# Mutants of a minibinder against an OmpA family protein

The target was an OmpA family protein from Betaproteobacteria.

Target sequence: MKQLMLYGLVCGLLLGCAGNRARTLDPAVQAAQEKAAAEKAVLEKKIETNMAIDPNFIPFQKLSPKLDDIGKGQLLRLLPRLKASKAIVVRGYCYRGDIGNAKAASQARAVEVKDFMTKAGIPENHITVRFDTGRKLHGVQLHYK

Starting binder sequence: DEDDEVLKLILKGTRDQKMYVHMNYFKEMYKDILEKLARGQDDEEVKEEIRALIKLMTDFFEEMAAEQ

Modelled complex:
């Protein structure tokens, strides 16, 4: 008798709360969820666009050493192939005709990609960092076997 | 490239390598801005570079703190 009454009270409270929230979804919450889904779709399209051009080239913005969400998403899609390799070259690109600190930028970009890869479980001794400031490129090129 | 091999020998962990290359990038960007100011350049290009440096440094230190 006591146990049944307690369970009925608890179930009623949980069902009431869950039912009300499910039946009357807050329009602001729904709008935020739709915006998040749209932002994710835009991100995935940009990743697919980059990979259609060259899956092994991770673009960077001209004045930034930061690995952004597009680049991270591209690297995530490459992880199975990168994990299967024992020799990966990560070559940072920053054109010296575009900025005065191109060597520093190319090194920072390559190390950003290496850091992502090691955090994803790729052994450090599989990864070699290189840089290039001669080509009109901004990003990181991957070479692996 | 010799620079990659030197980075390996001097910096043993990826976090240390990341810190070193970003600090060097910020230093070089700061030096470029100072040279432009010393030449008397005071235009929107220099102002944007100052804003970019501040934002890049702020974002980087927040990222490194969050990784703790």
């Amino acid at each position: 008798m006591k146990q049944l009454m307690l369970y009925g009270l608890v179930c009623g409270l949980l069902l009431g709360c869950a039912g009300n929230r499910a039946r009357t979804l807050d329009p602001a919450v729904q709008a935020a969820q739709e915006k998040a889904a749209a932002e994710k779709a835009v991100l995935e399209k940009k990743i697919e666009t980059n990979m259609a051009i060259d899956p092994n080239f991770i673009p960077f913005q001209k004045l930034s050493p930061k690995l952004d969400d597009i680049g991270k998403g591209q690297l995530l899609r490459l992880l199975p192939r990168l994990k299967a390799s024992k020799a990966i070259v990560v070559r940072g690109y920053c054109y010296r005709g575009d900025i005065g600190n191109a060597k520093a930028a190319s090194q920072a970009r390559a190390v950003e990609v290496k850091d992502f890869m090691t955090k994803a479980g790729i052994p450090e001794n599989h990864i070699t960092v290189r840089f290039d400031t001669g080509r009109k490129l901004h990003g990181v090129q991957l070479h692996y076997k | 490239d010799e620079d990659d091999e030197v980075l390996k020998l001097i910096l043993k962990g990826t976090r240390d390598q990341k810190m070193y290359v970003h600090m060097n990038y910020f230093k070089e960007m700061y030096k470029d801005i100072l040279e432009k100011l010393a030449r008397g350049q005071d235009d929107e290009e220099v102002k944007e570079e100052i804003r970019a440096l501040i934002k890049l440094m702020t974002d980087f230190f927040e990222e490194m703190a969050a990784e703790q």

All structures and binding outcomes reported here were computed, and none was measured.

## The first binder helix

The first mutant, V21M, replaced a binder valine that rested against Q107, A108 and V111 on a target helix. The binder was predicted to bind about as well as before, so the starting design remained the parent sequence. Methionine met the same residues, suggesting that this patch could accommodate a longer, flexible nonpolar side chain.

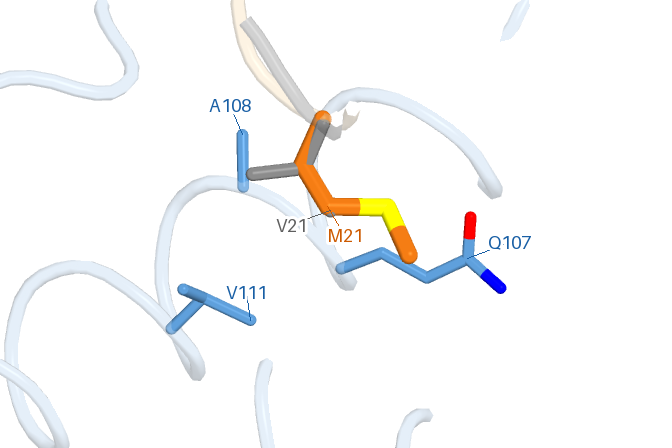
V21M beside target Q107, A108 and V111, with the old side chain in gray, the new one in orange and target residues in blue. Throughout, dashed lines are the polar contacts of just the one model drawn; a bond that most other predictions lack is treated as absent in the text.

Y25W changed a binder tyrosine that hydrogen-bonded to the backbone of target L63 and lay against P65, N101, A104 and A105. The predicted result was a loss of binding, and the mutation was dropped. The mutant could not be placed reliably on the target. Tryptophan is bulkier and lacks the hydroxyl, so it may have suited neither the space nor the backbone partner.

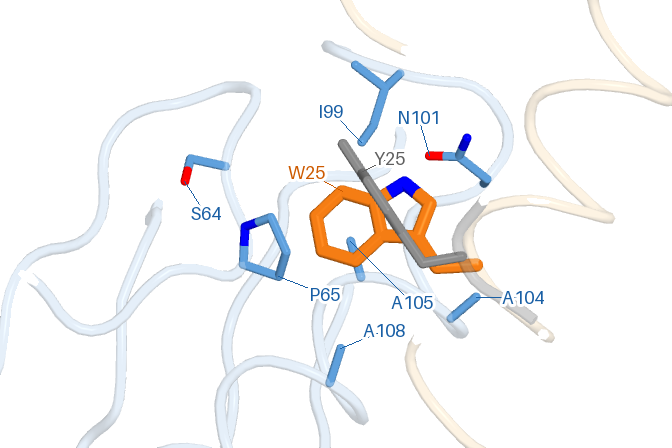
Y25W with nearby target residues, including P65, N101, A104 and A105.

T14V altered a binder threonine that touched target D115 and hydrogen-bonded to E124 through both side chain and backbone. Predicted binding worsened sharply, and threonine was kept. No dependable binding arrangement emerged. Valine has a similar shape but no hydroxyl, and this version of the binder may have relied on that group's bond to E124.

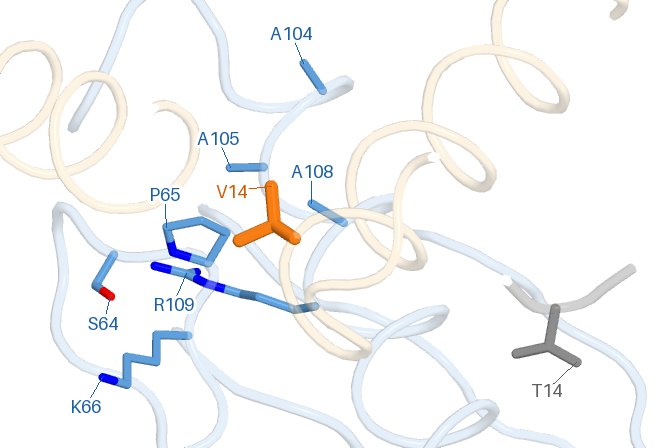
T14V overlaid on the parent pose, with target residues including P65, K66, A105 and R109.

## The N-terminal strand and position 14

D4N removed the charge from a binder aspartate that formed a salt bridge with target R130 and a hydrogen bond to the V129 backbone. Predicted binding by this mutant surpassed that of the parent sequence, which it replaced. N4 hydrogen-bonded to target R91 and, through its backbone, to R130, while binder E5 paired backbone to backbone with target F131. Binder D3 lost its salt bridge to target K103, and binder T14 its side-chain bond to E124. The neutral amide apparently allowed a strand pairing worth more than the lost interactions.

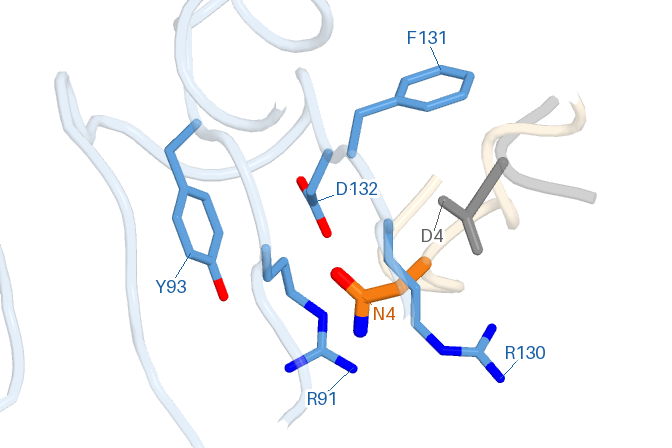
D4N near target R91, R130, F131 and D132, with the old binder overlaid on the new pose.

The next mutant combined E2D/E5Q/T14V. Binder E2 had no lasting target contact, E5 paired with target F131, and T14 now lay against target K114, D115, T118 and E124, with hydrogen bonds to all but K114. Computed affinity increased relative to the parent sequence, and all three mutations were carried forward.

Neither D2 nor Q5 held a steady contact, while V14 stayed against target K114, D115 and E124. Binder D3 gained a hydrogen bond to target Q107, and N4 lost its bonds to R91 and R130. No single mutation could be credited, but the earlier penalty for T14V evidently depended on the surrounding sequence.

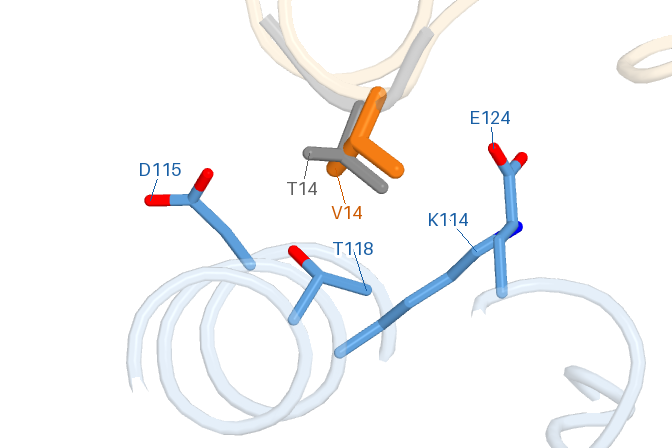
T14V beside target K114, D115, T118 and E124.

D1N neutralized the binder's first side chain, which leaned on target R130. The prediction was essentially unchanged binding, and the parent sequence stood. N1 only grazed target V129 and R130, and the bond from binder D3 to Q107 disappeared. These contacts at the chain end probably contributed little.

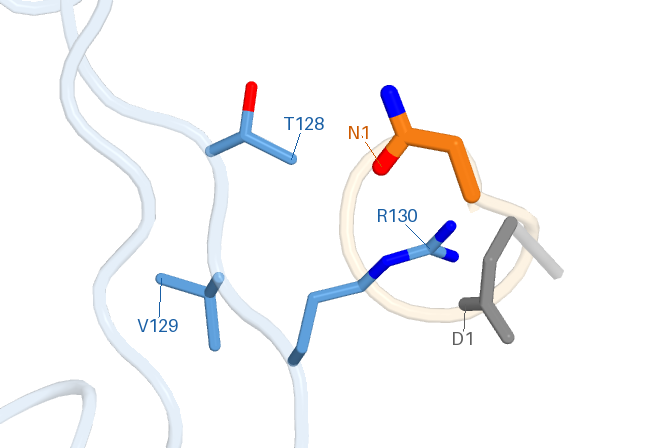
D1N near target T128, V129 and R130.

## Helix and strand contacts along the target surface

V21I enlarged the binder valine facing target Q107, A108 and V111. The binder was predicted to bind far more weakly, and the mutation was set aside. Isoleucine reached the same residues, but binder N4 lost its bond to the target V129 backbone, and the contacts of binder V14 and E28 shifted. The local contacts did not explain the loss, although a small displacement of the binder may have contributed.

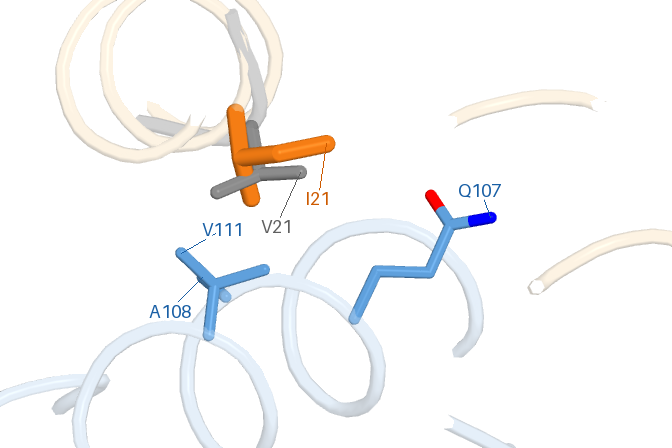
V21I against target Q107, A108 and V111.

M29K put a charge in place of a binder methionine that only brushed target N101. The modelled result was a large loss of binding, so methionine stayed. The mutant's position on the target was uncertain. So slight a contact could hardly account for this, and methionine may instead have supported the binder's own structure.

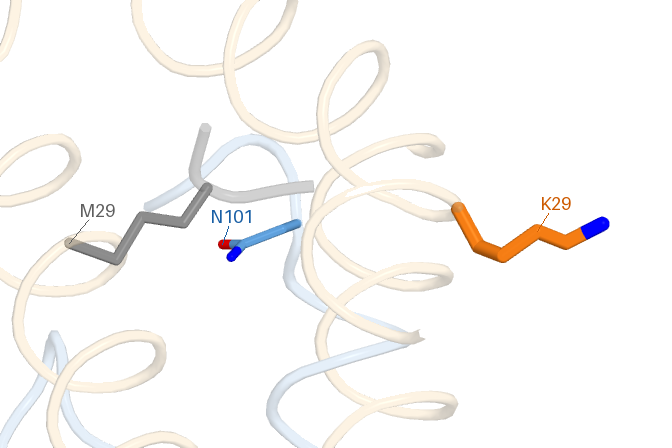
M29K overlaid on the parent pose, near target N101.

N4I replaced the binder asparagine that now lay along target T128 and V129 and hydrogen-bonded to the V129 backbone. Predicted binding worsened greatly, and the mutation was discarded. No reliable complex was obtained. Both aspartate and asparagine had formed side-chain hydrogen bonds here, which isoleucine cannot do, so the strand probably needed a polar anchor.

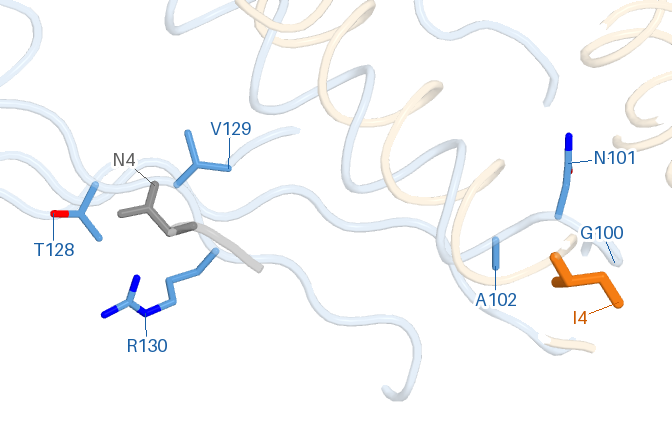
N4I overlaid on the parent pose, with target residues including T128, V129 and R130.

Y25P removed the binder ring that sat among target P65, N101, A104 and A105, along with its hydrogen bond to L63. Predicted binding by this mutant trailed that of the parent sequence by a wide margin, and tyrosine was retained. The mutant had no well-defined placement. Like tryptophan, proline could not supply the hydroxyl, and it probably also distorted the helix.

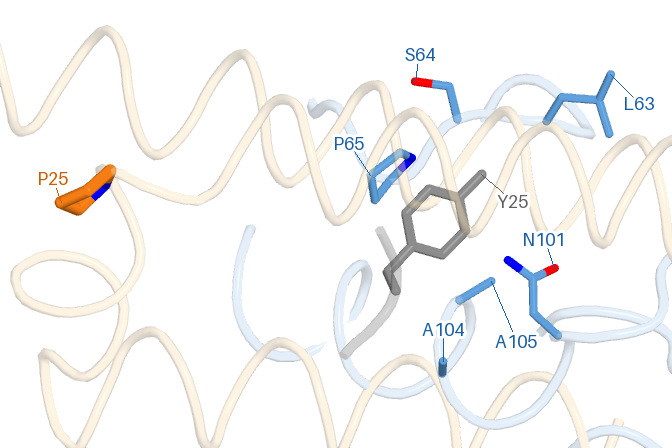
Y25P overlaid on the parent pose, with target L63, P65, N101, A104 and A105.

## The target loops around L63 and N101

L56N changed a leucine in the binder's second helix that rested on target P65. Computed affinity increased greatly, and this mutant became the parent sequence. N56 kept the P65 contact and added a hydrogen bond to the target L63 backbone, while binder E48 and E49 came up against L63. Binder E28 moved from target N101 to A104, and D3 lost its bond to Q107. A loop often leaves backbone groups available, and the amide probably used one to draw the second helix closer.

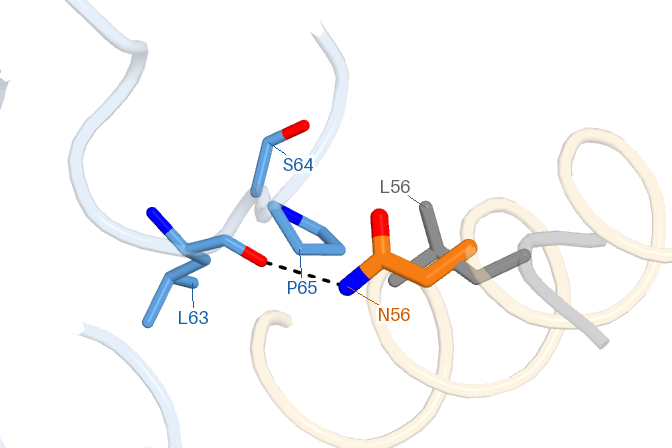
L56N beside target L63, S64 and P65.

M29S shortened the binder methionine, which now lightly touched target L63 and N101. The prediction was greatly reduced binding, and the mutation was not kept. Again, no trustworthy placement was found. That both a long charged residue and a small polar one fared poorly suggested a need for nonpolar bulk, perhaps to hold the binder's helices together.

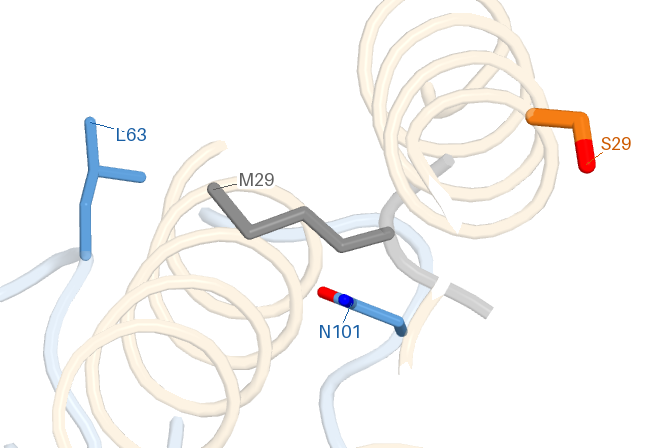
M29S overlaid on the parent pose, near target L63 and N101.

E28K reversed the charge of a binder glutamate lying against target A104. The binder was predicted to bind much worse, leaving the parent sequence unchanged. The modelled complex was unreliable. Glutamate had formed no salt bridge to the target, but A104 adjoins K103, so an added positive charge may have been unfavorable in this region.

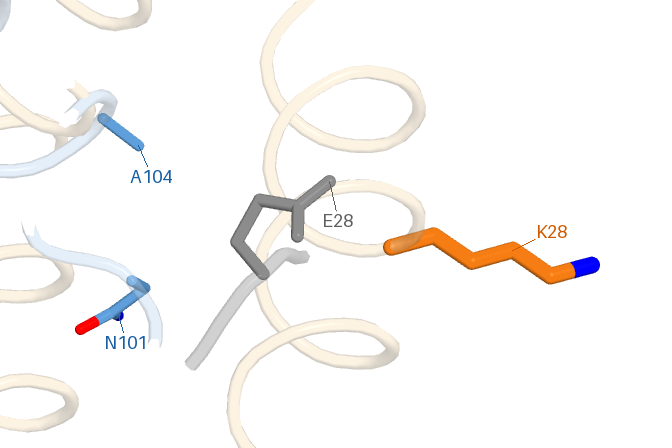
E28K overlaid on the parent pose, near target N101 and A104.

## The target helix and the G100 loop

V21I was tested again, now in the binder carrying N56, where valine still contacted target Q107, A108 and V111. The predicted result was no real change in binding, and valine was kept. Isoleucine made the same contacts, while binder K18 reached target V111 and binder H22 and Y25 reached A108. The firmer hold at the L63 loop may have let the binder tolerate a mutation that had earlier been costly.

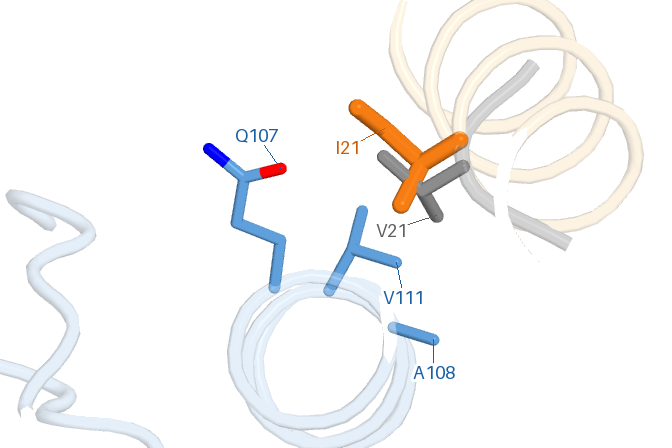
V21I with target Q107, A108 and V111.

L7E/V21L/E67L changed three separate sites. Binder L7 lay against target Q107, V129 and F131 and paired with the V129 backbone. Binder V21 covered Q107, A108 and V111, and E67 formed a salt bridge with target K119 while sitting near the like charge of D115. Predicted binding worsened markedly, and none of the mutations was carried forward.

E7 lost the backbone pairing and only skimmed target T128 and V129, L21 no longer reached A108, and L67 gave up the salt bridge. Placing a charge against the nonpolar V129 and F131 was a plausible cause, but the effects could not be separated.

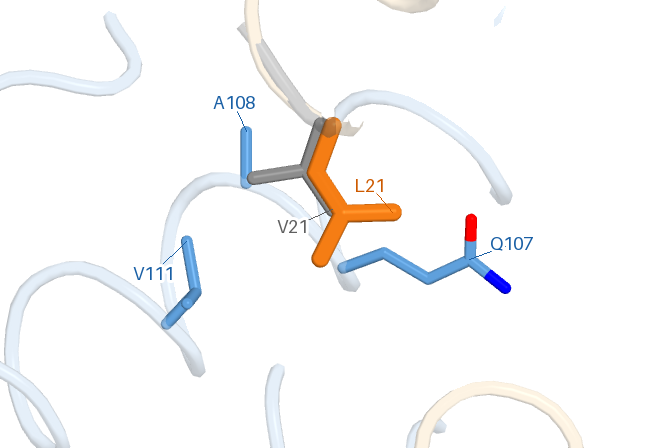
V21L beside target Q107, A108 and V111.

D32S replaced a binder aspartate that touched target G100 and hydrogen-bonded to the N101 backbone. Predicted binding by this mutant resembled that of the parent sequence, which was retained. Serine kept only the G100 contact, and the binder shifted. Binder Y25 gained a backbone hydrogen bond to target N101, while binder Q17 lost its bond to E124, so gains and losses may have balanced.

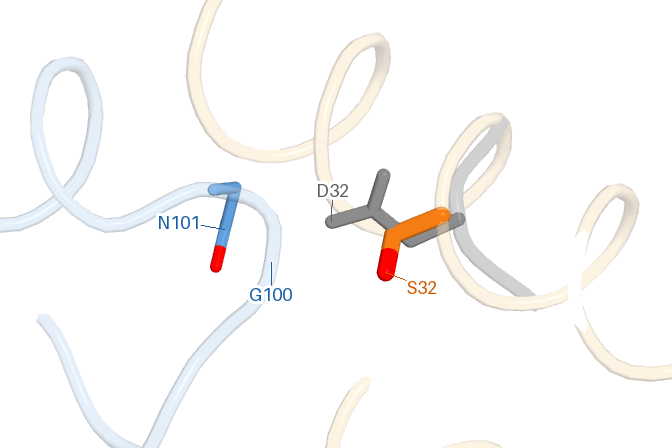
D32S beside target G100 and N101.

D32N converted the same aspartate, with its contacts to target G100 and N101, into an amide. Computed affinity increased, and the mutation was adopted. Like serine, asparagine touched G100 without the bond to N101. The gains lay at the N-terminus, where binder D1 formed a salt bridge with target R96 and D2 paired with the T133 backbone. The contacts at position 32 did not themselves explain the improvement.

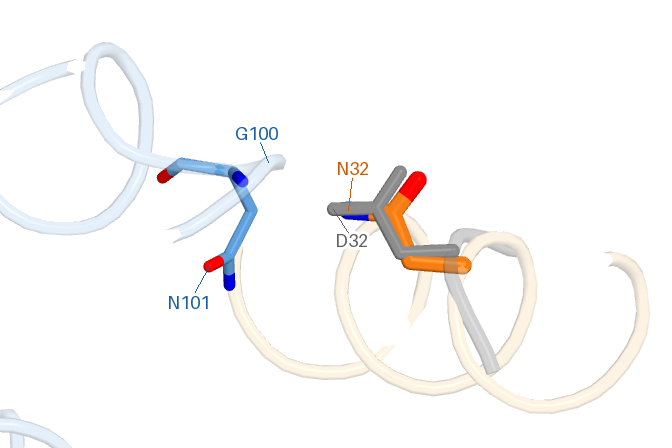
D32N beside target G100 and N101.

## The final complex

This last mutant was the best design overall and carried E2D/D4N/E5Q/T14V/D32N/L56N. It was predicted to bind far better than the starting design, with a confidently modelled interface.

Final binder sequence: DDDNQVLKLILKGVRDQKMYVHMNYFKEMYKNILEKLARGQDDEEVKEEIRALIKNMTDFFEEMAAEQ

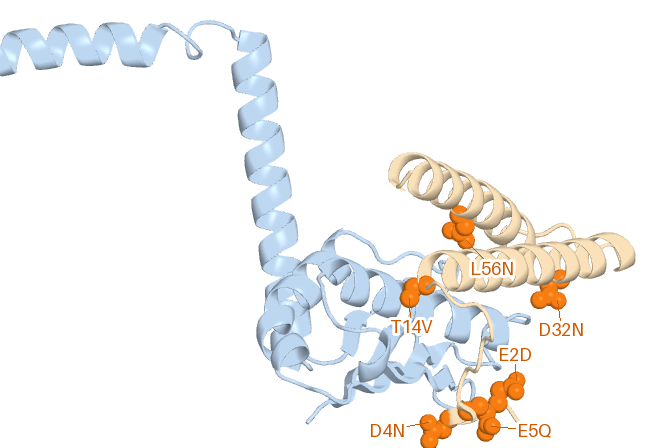
The final complex, with the target in pale blue, the binder in pale orange and side chains that differ from the start as orange spheres.

## What the target wants from a binder

At the target's L63–P65 loop, the predictions favored side chains able to hydrogen-bond to the backbone. Binder Y25 did so while fitting its ring among target P65, N101, A104 and A105, and N56 brought the largest predicted gain. Along the target's V129–T133 segment, they favored backbone pairing, with asparagine at binder position 4 and probably a nonpolar residue such as leucine at 7. In the final model, acidic binder residues 1–3 also met target R96 and K103.

On the target helix, the predictions favored a modest nonpolar side chain at binder position 21, with valine the safest choice. Binder Q17, K18, H22 and E67 supplied polar partners for target K114, D115, E112 and K119, although none was tested alone. Asparagine was preferred at binder position 32, beside target G100.

The predictions argued against tryptophan or proline at binder position 25, isoleucine at 4, lysine at 28, and lysine or serine in place of M29, despite its slight target contact. T14V and V21I each fared differently in different parent sequences, so such mutations need to be reassessed when the rest of the binder changes.